Fitting a nanobody to the small subunit of a glycerol dehydratase reactivation factor

A protein surface that mixes aromatic rings, aliphatic side chains and charges poses a chemical problem: a binder must cover the greasy parts without stranding polar groups away from water. Here that surface belonged to the small subunit of a glycerol dehydratase reactivation factor from Actinomycetota, and the binder was a 117-residue nanobody. All structures and outcomes were model predictions, so experiments might disagree.

Target sequence: MRNVPAQVPTIKLHANSKITDDQLTQVLLGVEEESVPIEVVREDELNPLELAHNAAIASSLGIGIGISLDYVVVTTEKLPTERPYMATWLGDSWINDRHVGENAARLVKRTPLLRLALERSA

Starting nanobody: QLQLVESGGGLVQAGGSMRLSCAASGFSSDVMLGWHRQAPGKQRELVAKIRDERIGYDDSVKGRFTISRDNTKNTVYLQMNSLKVEDTAVYYCAALDYVGIPASFYWGQGTQVTVSS

Backbone model:
């Protein structure tokens, strides 16, 4: 008989401790819309490349999001810290933040990625 | 190769002005540059950011601080006007260059800004 609950595989989001829950909302909703579970972890680390890499390594789905100081970085466990998949500003627009989360989930699902709201935030 | 070198800090009276400079050599043209600050006992916080022509400010400095970039010198400036005692902090230049190979995130060593009453 198992005495330990089964772990649900999740994308990991590692956020610097200064990042508020409100700042994360649209990113988290983007992942949820794609039906991929996500877990948030707080760290004191300020380097968003390190946050994203640590998140990807800790994720059993192999996808990590690192957020610090208005930076957001998305990467995979297969990429080195200095070669992230993508980076952008957090909070430029709600739709850009939403698409970041959606794209993180789409990397898990291997479905076509959405273009970042760079075109829409101009 | 990759370098961030801040200059321009010092002591200033409240209500005064100061300009910080950050020489950011070796980064790609699409680098995400910013000024951050850390007051004693507080966490480091964003002050102003610039990427290409897009600029953002923390609400506490809007209308008083201006970030600008001289691409020919790879230099980012922070013009600080109407300084308050609350602006006292170590100011750091930071660069996130995700397009570069390798991608990099660097801090400068910081420059002290002290605003006296």
């Amino acid at each position: 008989m198992r005495n330990v609950p089964a772990q649900v595989p999740t994308i990991k989001l590692h956020a610097n401790s200064k990042i508020t829950d409100d700042q994360l909302t649209q990113v988290l909703l983007g992942v949820e819309e794609e039906s991929v579970p996500i877990e948030v972890v707080r760290e004191d680390e300020l380097n968003p490349l390190e946050l994203a890499h640590n998140a990807a390594i800790a994720s059993s789905l192999g996808i990590g999001i690192g957020i610090s100081l208005d930076y957001v970085v998305v990467t995979t466990e297969k990429l080195p810290t200095e070669r992230p998949y993508m980076a952008t500003w957090l909070g430029d627009s709600w739709i850009n933040d939403r698409h970041v989360g959606e794209n993180a989930a789409r990397l898990v699902k291997r479905t076509p990625l959405l273009r970042l709201a760079l075109e829409r935030s101009a | 190769q990759l370098q961030l070198v801040e200059s321009g800090g010092g002591l200033v009276q409240a209500g005064g002005s100061m300009r910080l400079s950050c020489a950011a050599s070796g980064f790609s043209s699409d680098v995400m540059l910013g000024w951050h600050r850390q007051a004693p006992g507080k966490q480091r916080e964003l002050v102003a950011k610039i990427r290409d022509e897009r600029i953002g400010y923390d609400d506490s400095v809007k209308g008083r601080f201006t970030i600008s970039r001289d691409n020919t010198k790879n230099t980012v400036y922070l013009q600080m006007n109407s300084l308050k005692v609350e602006d006292t902090a170590v100011y750091y230049c930071a660069a996130l260059d995700y397009v570069g190979i390798p991608a990099s995130f660097y801090w400068g060593q910081g420059t002290q800004v002290t605003v006296s009453s």

Numbering runs sequentially along each chain, without an antibody scheme. Every substitution was made in the binder, and each mutant was compared with the current lead, initially the starting nanobody.

The model predicted that K to F at position 49, with F to L at position 105, greatly weakened the interface. Binder K49 had formed salt bridges with target D70 and D92, while binder F105 had rested against target N47, P48, L49 and Y71. The mutant could not be placed reliably, and losing either the charge or the ring might have been responsible.

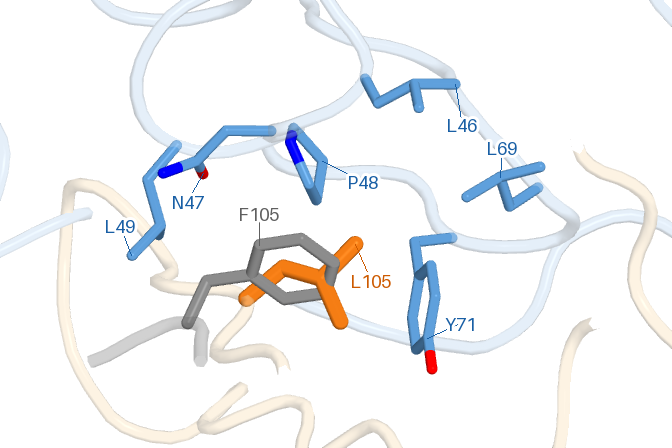
F to L at position 105, overlaid on the lead's pose near target P48, L49 and Y71, with the old side chain gray, the new one orange and target residues blue. These views use one predicted model apiece and draw its polar contacts as dashes; some don't hold up in repeat predictions, and the text doesn't count them.

Following A to K at position 94 and F to W at position 105, predicted binding was severely impaired, with no dependable pose. Binder A94 had only grazed target Y71. Lysine may have buried a charge there, or tryptophan may have overfilled the space that phenylalanine occupied.

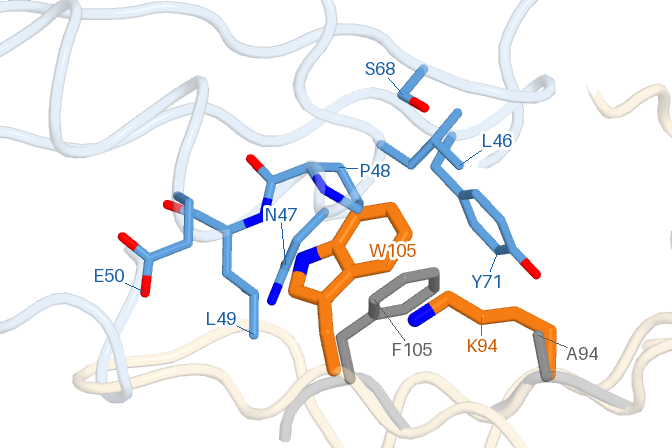
A to K at position 94 and F to W at position 105, overlaid near target P48, L49 and Y71.

Within CDR3, A to N at position 103 decreased predicted affinity. The alanine had touched target E82 and P84 and shared a backbone-to-backbone hydrogen bond with E82. A larger, polar side chain perhaps disturbed this close approach, although the mutant's placement was uncertain.

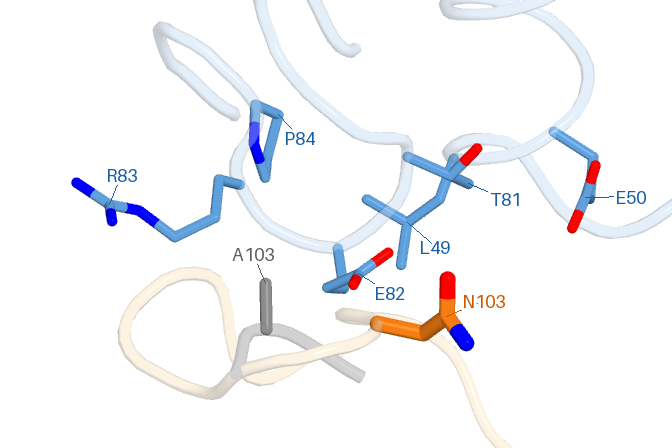
A to N at position 103, overlaid near target E82, R83 and P84.

According to the model, R to N at position 51 with L to D at position 96 weakened the interface sharply. Binder R51 had leaned on target W89, and binder L96 on target L49 and Y71. No trustworthy pose emerged. A carboxylate would plausibly be costly among those nonpolar neighbors, but neither substitution was tested alone.

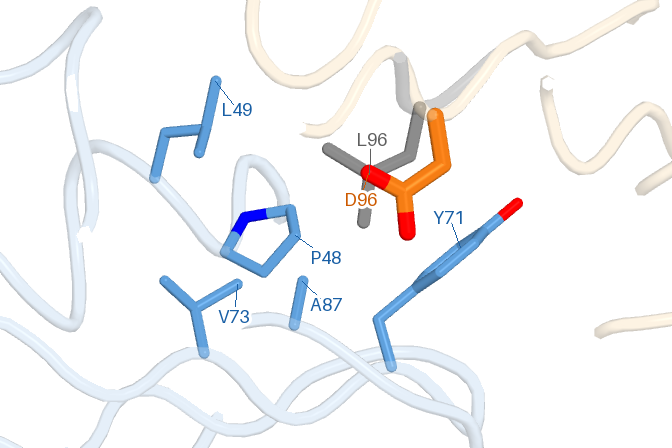
L to D at position 96, overlaid near target L49, Y71 and A87.

After L to V at position 96 and F to T at position 105, the complex showed much poorer predicted binding and no well-defined arrangement. Both original side chains had covered target L49 and Y71, a patch that the shorter, beta-branched replacements may have failed to reach.

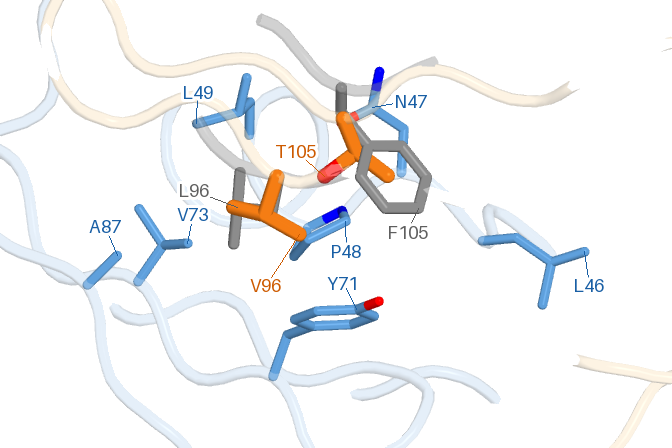
L to V at position 96 and F to T at position 105, overlaid near target P48, L49 and Y71.

In CDR1, M to V at position 32 greatly decreased predicted affinity. Methionine had lain against target Y71, T88 and W89, whereas the mutant had no reliable placement. Since valine is also nonpolar, the length and flexibility of methionine probably mattered.

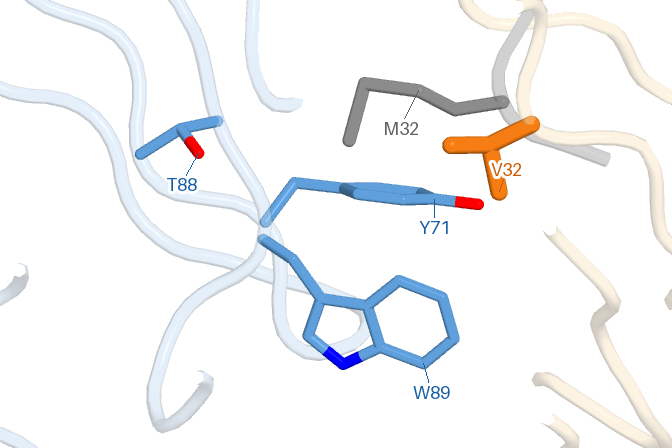
M to V at position 32, beside target Y71, T88 and W89.

The model indicated that A to L at position 94 strengthened the interface. Where alanine had just brushed target Y71, leucine nestled against both L69 and Y71, presumably burying more nonpolar surface. Although binder F105 lost contact with target L49, this mutant became the current lead.

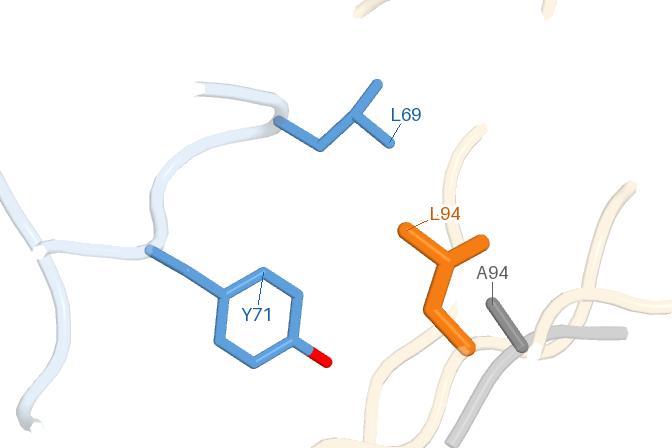
A to L at position 94, beside target L69 and Y71.

Following Y to R at position 98 and I to G at position 101, predicted binding was impaired. The tyrosine had covered target M86 and A87, but arginine found no lasting partner, and the nanobody shifted. Binder position 101 made no steady contact before or after, though glycine could have loosened the loop.

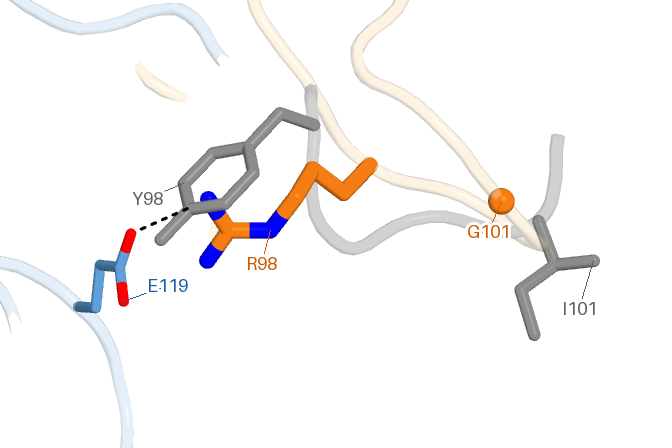
Y to R at position 98 and I to G at position 101, with the earlier binder overlaid on the new pose and target E119 drawn.

The substitution of L to I at position 94 lowered predicted affinity steeply. Isoleucine kept contact with target Y71 but lost L69, and in the shifted pose binder M32 parted from target Y71 and A87. Leucine and isoleucine are isomers, so branching next to the backbone was the likely difficulty.

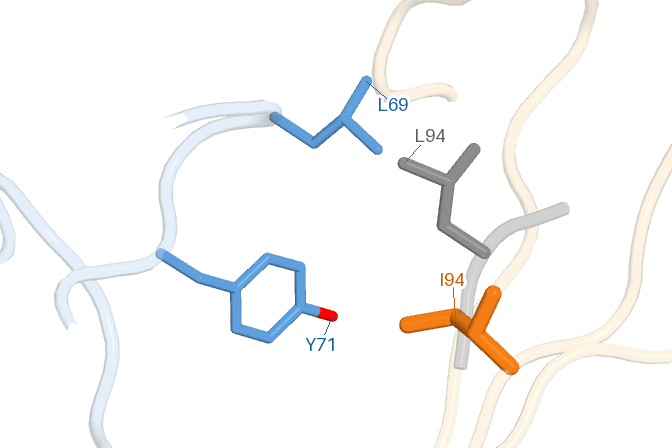
L to I at position 94, beside target L69 and Y71.

In the model, L to W at position 94 greatly weakened the interface and left the pose unresolved. The space by target L69 and Y71 had accommodated alanine and leucine, but was probably too small for an indole ring.

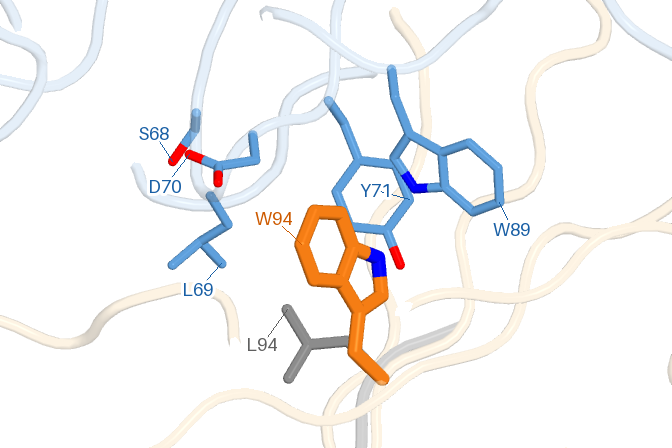
L to W at position 94, overlaid near target L69, D70 and Y71.

With L to Y at position 33 and A to L at position 95, computed binding worsened. Both original residues had lightly touched target Y71, and binder L33 had also grazed target W89. Neither replacement held a contact, and the nanobody moved, drawing its M32 off target Y71. The added bulk may have reshaped the binder's own loops.

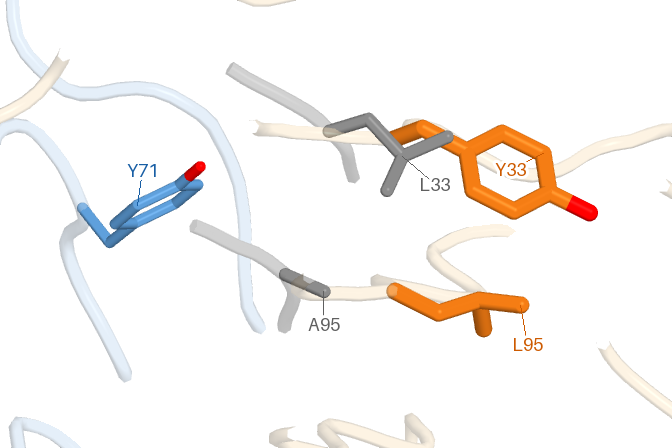
L to Y at position 33 and A to L at position 95, with target Y71.

Together, R to E at position 54 and L to A at position 94 greatly increased predicted affinity. Binder R54 had touched target L118 and formed a salt bridge with target D92, whereas glutamate only skimmed target L118 and R120. The restored alanine met target Y71 and hydrogen-bonded to it through the backbone, and binder R44 gained a salt bridge with target D70.

This mutant, now the current lead, differed from the start only at position 54, so the gain over the start belonged to the glutamate. A negative charge perhaps suited the neighborhood of target R120, though such light contacts did not explain the size of the effect.

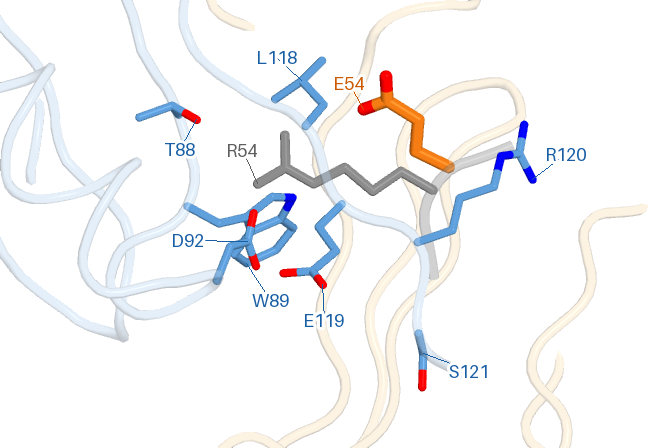
R to E at position 54, near target D92, L118 and R120.

The model predicted that S to G at position 104 strengthened the interface. Serine had grazed target L49, and glycine grazed both L49 and E82. Elsewhere, binder H36 gained packing and a hydrogen bond with target Y71, while the backbone hydrogen bond from binder M32 to that tyrosine and the salt bridge of binder R44 disappeared. Glycine's backbone freedom may have let CDR3 settle differently. This mutant became the current lead.

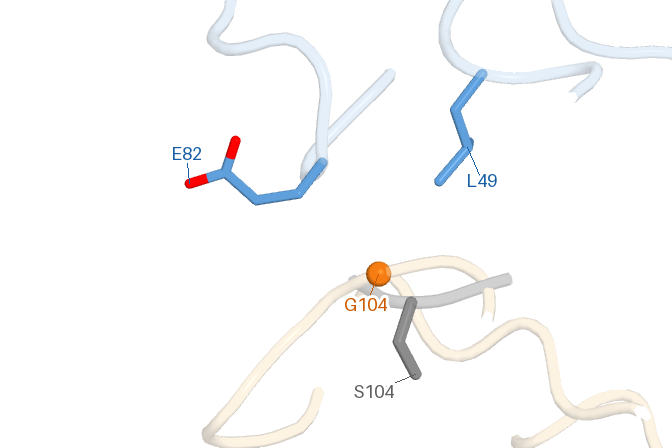
S to G at position 104, near target L49 and E82.

Following R to Y at position 51 and G to A at position 104, predicted binding declined. Arginine had hydrogen-bonded to the backbone of target A87 and lain against W89, while tyrosine met target L118 instead. Alanine scarcely reached target L49, and binder H36 lost its hold on target Y71. Either the missing arginine or a stiffer loop could have contributed.

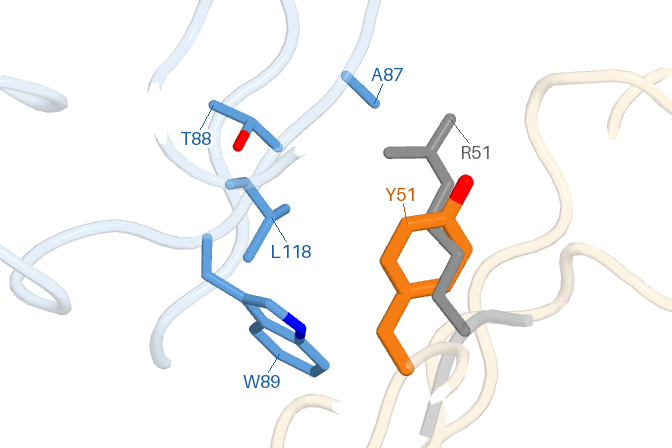
R to Y at position 51, near target A87, W89 and L118.

Within CDR3, G to R at position 100 greatly decreased expected affinity. The glycine backbone had hydrogen-bonded to target R83, but arginine merely brushed target E82, and binder Y98 and V99 also lost their backbone bonds to R83. The loop probably needed a conformation suited to glycine, and repulsion between the two arginines may have added to the cost.

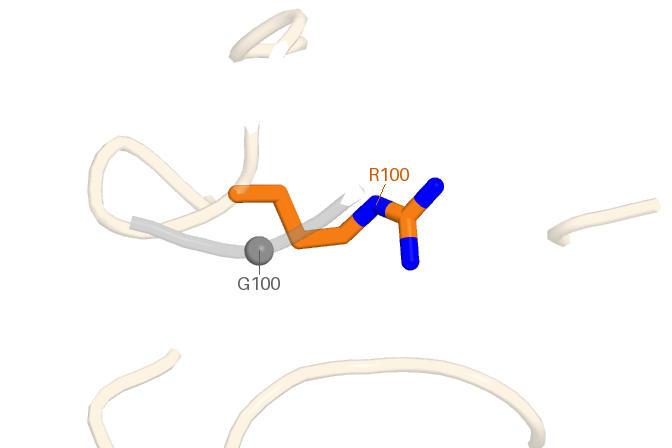
G to R at position 100, with no target residue close enough to be drawn.

By the model's estimate, D to S at position 97 with Y to R at position 98 weakened the interface severely. Both aspartate and serine made only glancing contact with target E82. Arginine still touched target P84 and M86, but lacked the tyrosine's hydrogen bonds to target R83 and A87. Both mutants carrying this arginine fared worse, suggesting a preference for tyrosine, although neither isolated it.

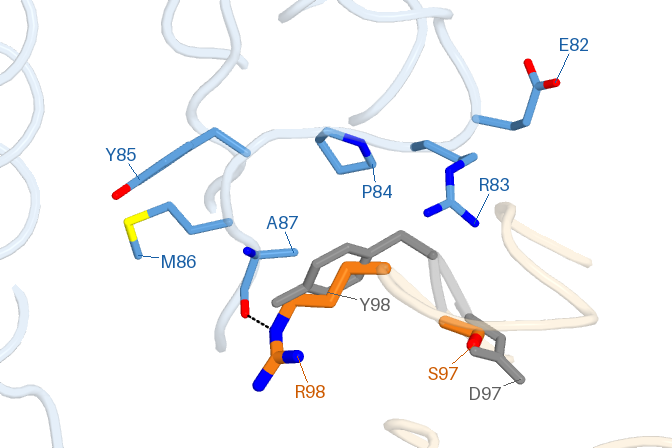
D to S at position 97 and Y to R at position 98, near target E82, R83, P84, M86 and A87.

The best design overall carried R to E at position 54 and S to G at position 104. It had a confidently modelled interface and far better predicted binding than the start.

Final nanobody: QLQLVESGGGLVQAGGSMRLSCAASGFSSDVMLGWHRQAPGKQRELVAKIRDEEIGYDDSVKGRFTISRDNTKNTVYLQMNSLKVEDTAVYYCAALDYVGIPAGFYWGQGTQVTVSS

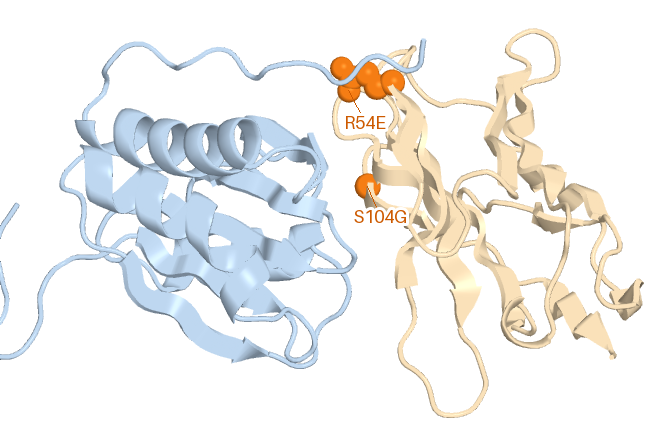
The whole final complex, with the target pale blue, the binder pale orange and side chains that differ from the start as orange spheres.

For this target, the predictions favored well-fitted nonpolar cover around its Y71: a long, flexible methionine at binder position 32, leucine at 96 and phenylalanine at 105. Polar contacts surrounded that core, joining binder H36 to target Y71, binder K49 to target D92, and binder R51 and Y98 to the backbone of target A87. The backbone of binder residues 98 to 100 held target R83.

In the binder, the predictions also favored glutamate at 54 and small residues in CDR3, with glycine at 100 and 104 and alanine at 103. Position 94 accepted alanine or leucine, though leucine was never combined with the glutamate. They argued against isoleucine or tryptophan at 94, valine at 32, arginine at 100 and asparagine at 103. With less certainty, because the substitutions came in pairs, they also discouraged putting charge into the nonpolar core or replacing the aromatic rings at 98 and 105.